Single-residue replacements in a minibinder against a DUF4625 domain-containing protein

The starting design was a 65-residue minibinder that lay with its second strand paired against a strand of its target, a DUF4625 domain-containing protein from a Bacteroidota bacterium. All structures and effects described here were computed, and none was confirmed by experiment.

Target sequence: MKKFIPLISILTIIAFSCAKDQKATIRFCDFISLNEPCIGESTEFPVKSKVWVLLKLNTPSNGETITGNLYALNGNKKVFIGAQDFKLDPGESYAIDYMVFNDRGEFMVEFINEEGNSLVKKRIKIL

Starting binder sequence: PREKFRLNADEFRELLRLAEGRVFFAIRIREDEDGNLVFNVFGKEEPPAEARAFLERFRVRDAAQ

Here is the predicted structure of the unmutated complex.
């Protein structure tokens, strides 16, 4: 069952972790701003564009490293493309970086904690 | 290692203005003890000249961070 919940501005949200078993969220954006942090939010972007990837942790970091994995989706198969580690300082709740996709297709971005547990994953289509 | 800069919210707003929509950095955000936002900014590509000059004021030494 697909749960579609409109994304709410980070500036207006008091995080409620009780309704979902999510440990983090991913947003893909054209731009980052201070007040509406994710502008041009979408799950579809042009090939070779720079796409902001906004990771928000529901619980501030205790100083762990988070691994971001990228997969290409090919039918029912996930094909590992690459990984990047993100060392967080204690207290950090946001990790924001950009990616460039050089090939069209459907991909999945997944963030994993040091214990190997999936924190969040989200699909992105590159046109 | 990537260059690191530490900005408050007003300084980060100015960085965004000077960047003019260009993308050359990554960001980590936390709150300090008083509830103020702290932006740790990491260089990925060479910034535009004005953004570079601005960022140099906020450089963080790697040994203390």
């Amino acid at each position: 069952m697909k749960k579609f919940i409109p994304l709410i501005s980070i500036l207006t949200i008091i995080a409620f972790s009780c309704a979902k078993d999510q440990k983090a969220t991913i947003r893909f954006c054209d731009f980052i701003s201070l007040n509406e942090p994710c502008i041009g939010e979408s799950t579809e972007f042009p090939v070779k564009s720079k796409v902001w990837v906004l990771l928000k942790l529901n619980t501030p970091s205790n100083g762990e490293t988070i691994t971001g994995n990228l997969y290409a989706l090919n039918g029912n198969k996930k094909v590992f493309i690459g990984a990047q580690d993100f060392k967080l300082d204690p207290g950090e709740s946001y990790a924001i970086d950009y990616m460039v996709f050089n090939d069209r297709g459907e991909f999945m971005v997944e963030f994993i904690n040091e214990e190997g547990n999936s924190l969040v994953k989200k699909r992105i289509k590159i046109l | 290692p990537r260059e690191k800069f530490r900005l408050n919210a007003d300084e980060f707003r100015e960085l965004l203005r000077l960047a003019e929509g260009r993308v050359f950095f990554a960001i980590r955000i936390r709150e300090d003890e008083d509830g103020n936002l702290v932006f740790n900014v990491f260089g990925k590509e060479e910034p535009p000249a004005e953004a570079r000059a601005f960022l140099e004021r906020f450089r963080v030494r790697d040994a203390a961070q």

The pairing was held by backbone hydrogen bonds from binder Ile27 to target Ile96 and from binder Ile29 to target Ser93 and Tyr94. Along the same binder strand, Phe25 rested on target Trp52, Ala26 on Asp97, Arg28 on Phe86, Leu88, Glu92 and Ala95, and Arg30 on Glu92. The binder's first helix covered a target loop, with Leu16 against Ser33 and with Ala9 and Arg13 against Leu34, which was also met by Phe39 from the binder's third strand.

Binder loop residues Val23, Lys44 and Glu45 gathered around target Tyr98. Salt bridges joined binder Arg2 and Lys44 to target Asp97, binder Lys4 to target Asp89, and binder Glu45 to target Lys50. Each step made a replacement in the incumbent, meaning the best design up to that point, and was judged against it.

In step 1, A26K was predicted to bind worse than the starting design. The alanine, on the binder's second strand, had lain against target Asp97. Lysine kept that contact but formed no salt bridge, despite its complementary charge. Meanwhile Asp97 lost its salt bridge with binder Arg2 and its packing with binder Lys44. A long cationic side chain probably crowded an acid that already had partners, and the alanine was retained.

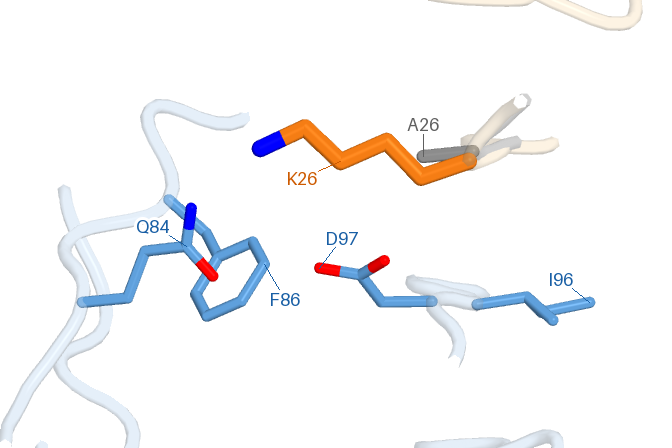
A26K is shown with target Gln84, Phe86, Ile96 and Asp97, with the old side chain in gray, the new one in orange and target residues in blue. In every panel, a dashed line is a polar contact in that particular model; the text follows the consensus of the predictions, so the two can differ.

Step 2, F39V, made the design far less likely to bind, by the model. Phe39 had reached from the binder's third strand to target Leu34, and with valine the binder could no longer be placed on the target with confidence. Valine is hydrophobic and well suited to strands, so the loss of the ring's size and reach was a plausible cause. The replacement was discarded.

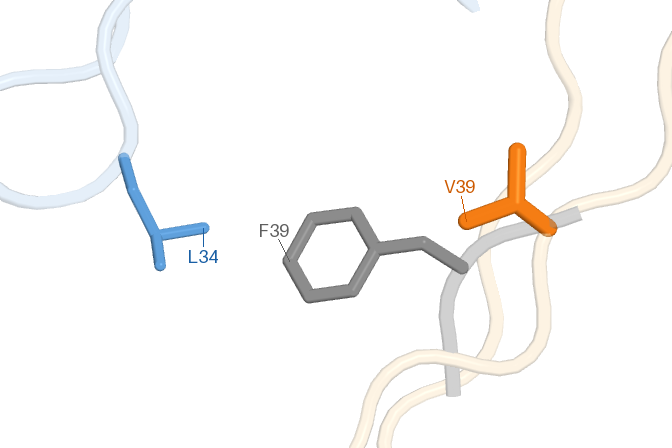
F39V is shown with target Leu34.

Step 3 made F39R at the same position, and predicted binding was greatly reduced. The phenylalanine's contact with target Leu34 gave way to a complex with no reliable arrangement. Arginine has length, but ends in a charged group that is costly to bury against leucine. Together with the valine result, this suggested a need for both bulk and nonpolar character, whether for the interface or for the binder's own fold. Phe39 stayed.

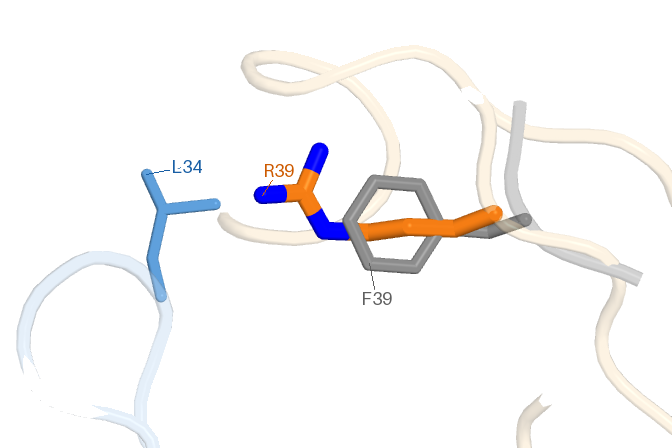
F39R is shown with target Leu34.

In step 4, I27V was predicted to bind better. Valine is one methylene group smaller than isoleucine, and it preserved both the backbone hydrogen bond and the side-chain packing with target Ile96. The gains appeared nearby, where binder Leu16 and Phe25 both came into contact with target Ile32. Trimming this strand residue may have let the surrounding hydrophobic groups settle closer to the target. The Val27 design became the incumbent.

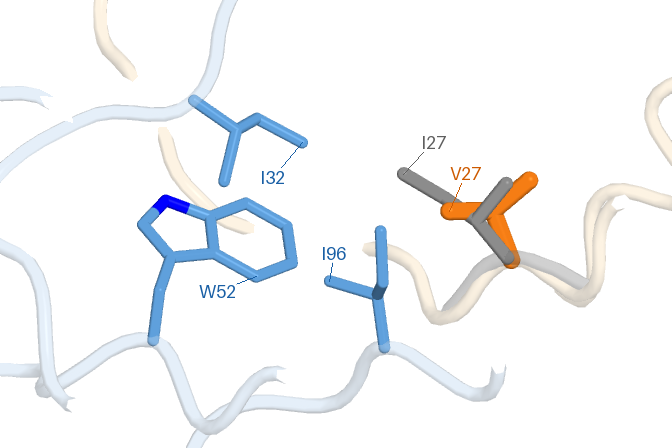
I27V is shown with target Ile32, Trp52 and Ile96.

With D62G in step 5, predicted binding was essentially unchanged. The position lay in a loop near the binder's C terminus, and neither aspartate nor glycine made a persistent contact with the target. Removing a charge and adding flexibility outside the interface apparently mattered little. The incumbent kept Asp62.

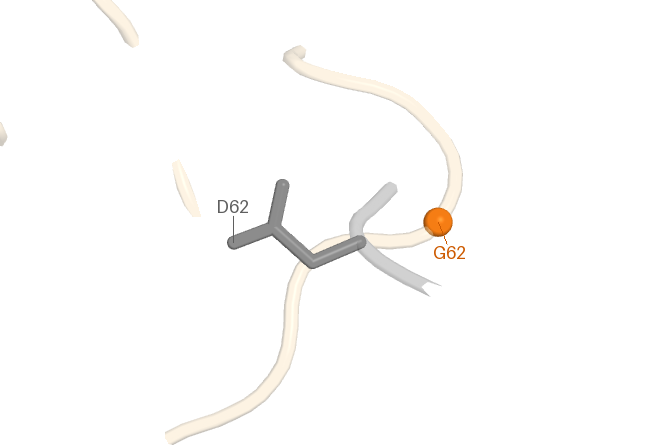
D62G is shown, with no target residue close enough to be drawn.

The replacement in step 6, V27M, was predicted to destabilize the complex. Methionine maintained the valine's backbone bond and packing with target Ile96, and reached target Ile32 as well. However, binder Leu16 and Phe25 both lost Ile32, and binder Ala9 lost target Leu34. The longer side chain seemed to win its own contact by displacing its neighbors, and Val27 was kept.

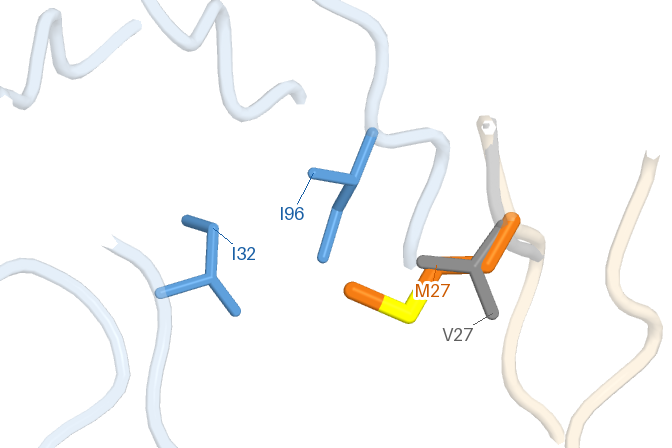
V27M is shown with target Ile32 and Ile96.

G43L, in step 7, improved predicted binding. Neither the glycine nor the leucine, on the binder's third strand, touched the target consistently. Elsewhere, binder Arg28 gave up its packing on target Phe86 and gained a hydrogen bond to the backbone of target Lys87, an exchange that did not clearly explain the outcome. Glycine generally destabilizes strands, so leucine may have firmed up the binder just ahead of Lys44 and Glu45. The replacement joined Val27 in the incumbent.

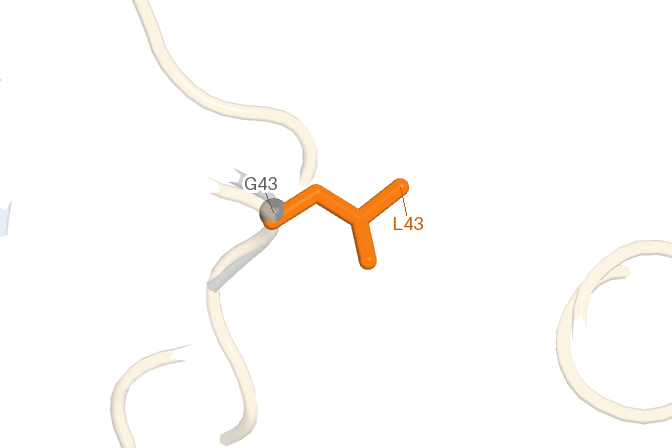
G43L is shown, with no target residue near enough to appear.

In step 8, E45F left the design much less likely to bind, according to the model. The glutamate, in a binder loop, had formed a salt bridge with target Lys50 and a hydrogen bond with target Tyr98. With phenylalanine, no dependable binding geometry emerged. An aromatic ring can supply neither the negative charge nor the hydrogen-bonding oxygens of a carboxylate, which probably accounted for the loss. Glu45 was retained.

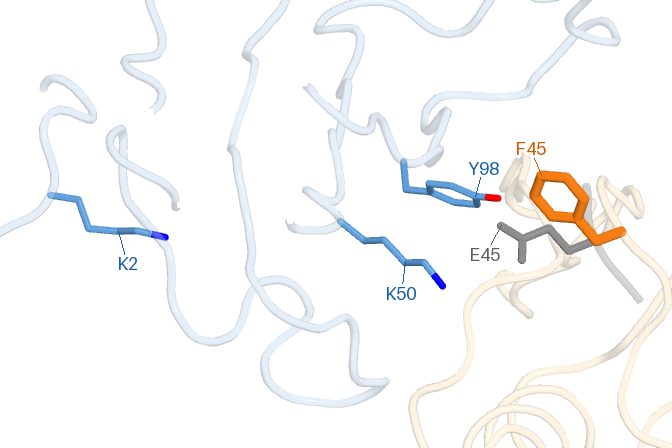
E45F is shown with target Lys2, Lys50 and Tyr98.

Step 9, V27L, was expected to hurt binding. Leucine kept the same backbone bond and packing with target Ile96, but binder Leu16 lost target Ile32. Binder Arg28 also returned to target Phe86 and released the backbone of Lys87. Isoleucine, methionine and leucine had each fared worse than valine here, and each lacked the contact between Leu16 and Ile32. This pointed to a space best filled by a compact side chain, and Val27 remained.

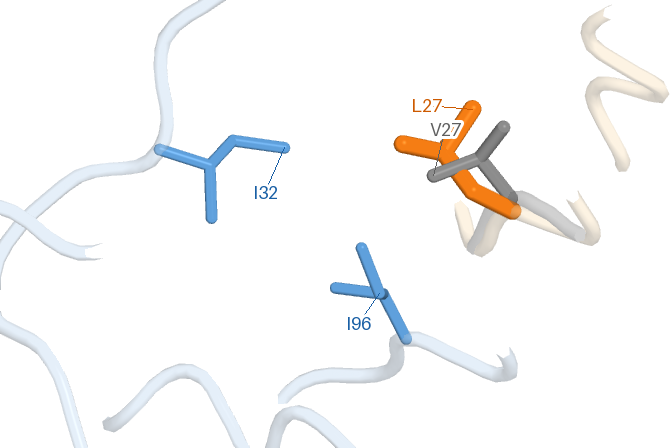
V27L is shown with target Ile32 and Ile96.

In step 10, V23M was predicted to stabilize the complex. Like the valine before it, this binder loop residue hydrogen-bonded through the backbone to target Lys50 and packed against Lys50, Trp52 and Tyr98. The only contact gained was between binder Arg28 and target Phe86. Flexible methionine may have fitted the aromatic rings and the aliphatic stem of the lysine more closely, although its unchanged partners left that uncertain. Met23 was carried forward with Val27 and Leu43.

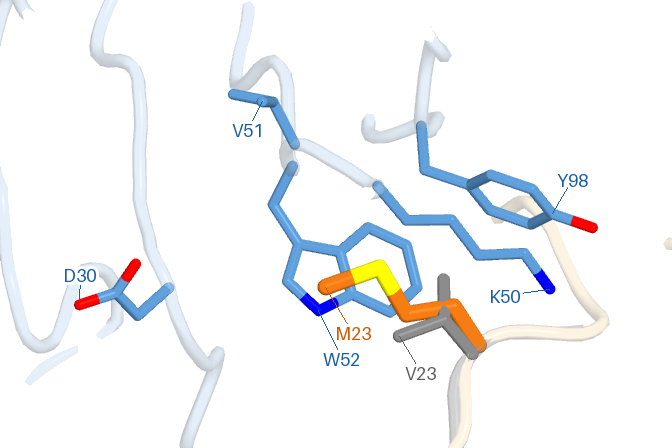
V23M is shown with target Asp30, Lys50, Val51, Trp52 and Tyr98.

Predicted binding was sharply reduced by K44E in step 11. The lysine, in a binder loop, had packed against target Asp97 and Tyr98, formed a salt bridge with the former and donated a hydrogen bond to the backbone of the latter. Glutamate retained only the packing on Tyr98 and placed a negative charge beside Asp97. Binder Arg28 took up a salt bridge with Asp97, but Arg2 lost its own, and Leu16 and Phe25 left target Ile32. The missing lysine interactions, perhaps compounded by repulsion, were the likely cause, and the replacement was dropped.

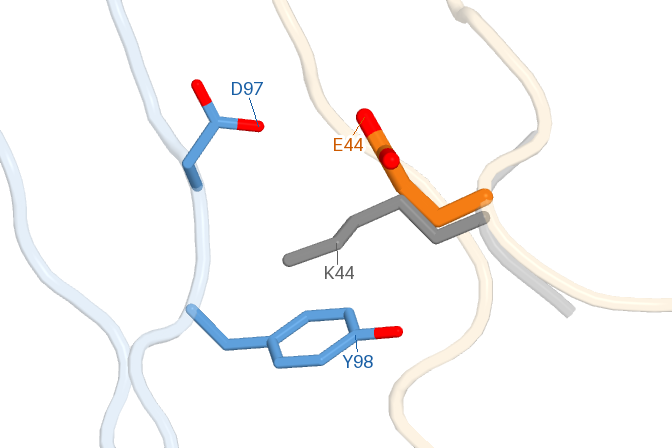
K44E is shown with target Asp97 and Tyr98.

Step 12 introduced K44L, which was predicted to bind far worse. Leucine still lay against target Tyr98, but the lysine's contacts with Asp97 and its hydrogen bond to the Tyr98 backbone were gone. Because leucine is neutral, repulsion was evidently not needed for a large penalty at this position. The shared deficit of both variants appeared to be the positively charged, hydrogen-donating amino group. Lys44 was kept.

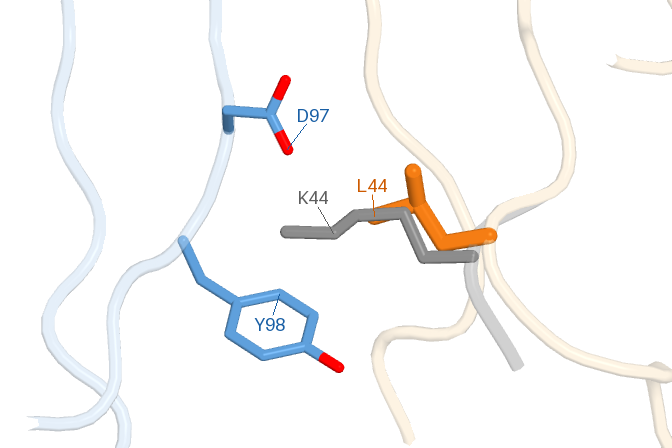
K44L is shown with target Asp97 and Tyr98.

L16F, in step 13, was expected to hurt binding severely. The leucine, on the binder's first helix, had touched target Ile32 and Ser33, whereas phenylalanine touched Ser33 and Leu34. New contacts formed from binder Phe12 to target Leu34 and from binder Met23 to target Ile32, along with a salt bridge from binder Arg6 to target Asp89. However, Ala9 lost Leu34, and Met23 lost both its backbone bond and its packing with target Lys50. The larger ring appeared to shift the binder into a poorer fit, and the incumbent stood.

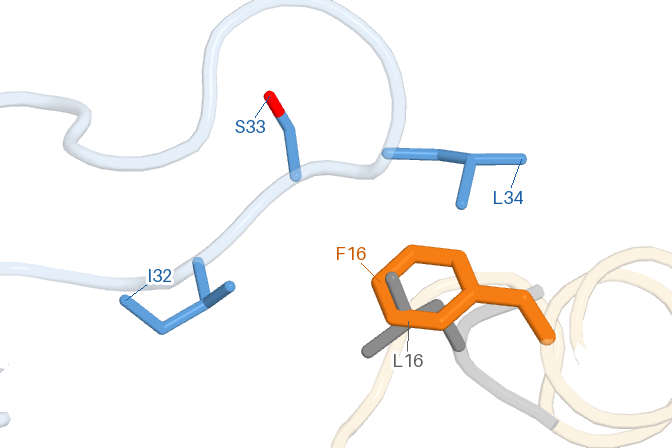
L16F is shown with target Ile32, Ser33 and Leu34.

In step 14, L16A was predicted to destabilize the complex greatly. Alanine made no lasting contact with the target, so the leucine's packing on Ile32 and Ser33 disappeared with nothing gained elsewhere. Although alanine favors helices, its methyl group was presumably too short to span the gap. With both a larger and a smaller residue faring much worse, the site seemed to select for leucine's size and shape, and Leu16 stayed.

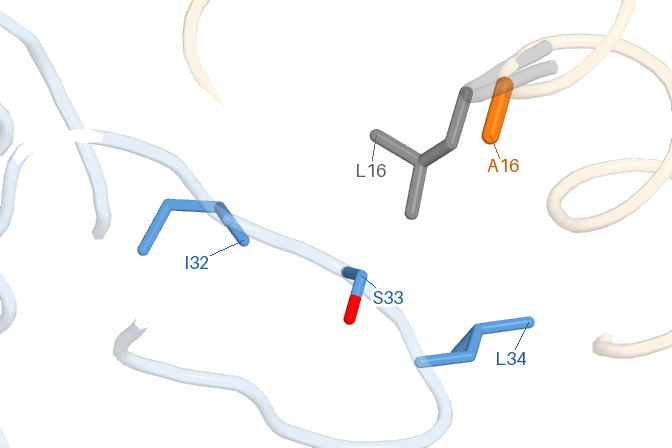
L16A is shown with target Ile32, Ser33 and Leu34.

Step 15, F24M, gave a design predicted to bind much worse. This binder loop phenylalanine had only grazed target Tyr98, and methionine made no sustained target contact. Larger changes occurred at a distance, as binder Leu16 lost target Ile32 and Ser33 and binder Ala9 lost Leu34. Binder Phe12 met Leu34 and Arg6 formed a salt bridge with target Asp89, without making up the deficit. The ring may have served mainly to hold the binder in shape, and it was retained.

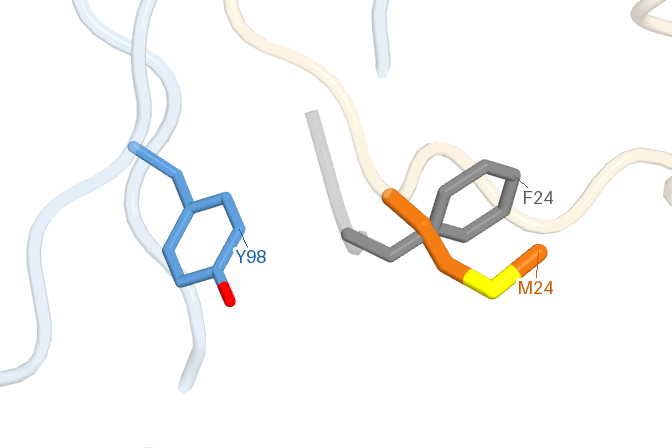
F24M is shown with target Tyr98.

With F24S in step 16, predicted binding was also strongly reduced. Serine engaged target Tyr98 more than phenylalanine had, both packing against it and forming a hydrogen bond. Yet binder Leu16 again lost target Ile32 and Ser33, and binder Met23 lost its backbone bond to target Lys50. That two quite different residues both detached Leu16 supported a structural role for the ring, which a local hydrogen bond could not replace. Phe24 was kept.

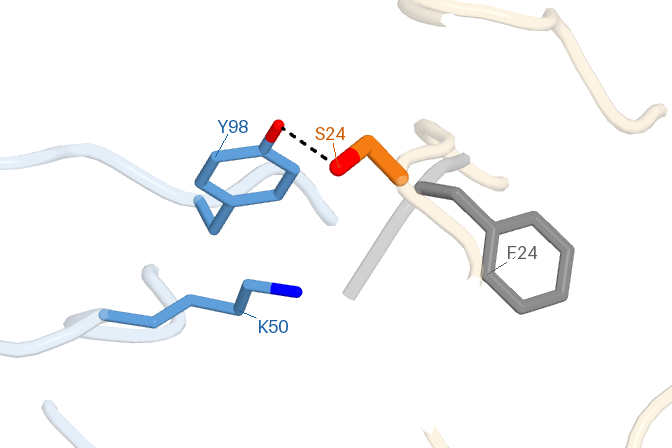
F24S is shown with target Lys50 and Tyr98.

The best design overall was the incumbent from step 10, carrying I27V, G43L and V23M. It was predicted to bind far better than the starting design, and its interface was modelled with confidence.

Final binder sequence: PREKFRLNADEFRELLRLAEGRMFFAVRIREDEDGNLVFNVFLKEEPPAEARAFLERFRVRDAAQ

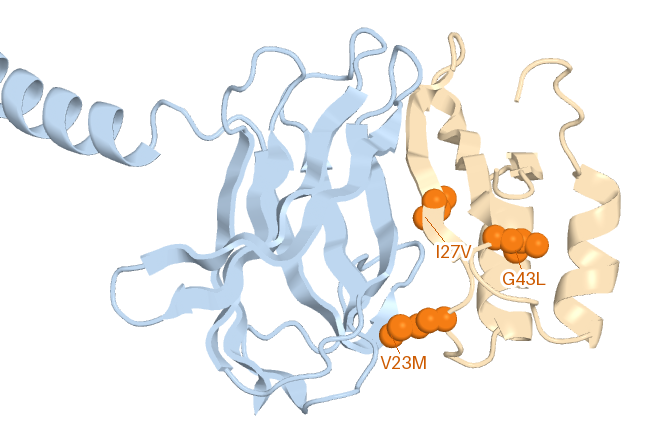
The whole final complex is shown with the target in pale blue, the binder in pale orange and the side chains changed by V23M, I27V and G43L as orange spheres.

For this target, the predictions favored a binder strand paired with target Ser93, Tyr94 and Ile96 and flanked by closely fitted hydrophobic groups. On the binder, that meant compact valine at position 27, leaving room for Leu16 and Phe25 to reach target Ile32, together with phenylalanine at 39 against target Leu34 and methionine at 23 against target Lys50, Trp52 and Tyr98. They also favored complementary charges, with binder Lys44 facing target Asp97 and binder Glu45 facing target Lys50. Phenylalanine at 24 and leucine at 43 were preferred despite little or no target contact, possibly as supports for the fold.

The predictions argued against lysine at binder position 26, side chains larger than valine at 27, a much larger or smaller residue at 16, loss of the rings at 24 or 39, and removal of the charges at 44 or 45. A new contact was generally not worth having when it displaced those already holding the modelled complex together.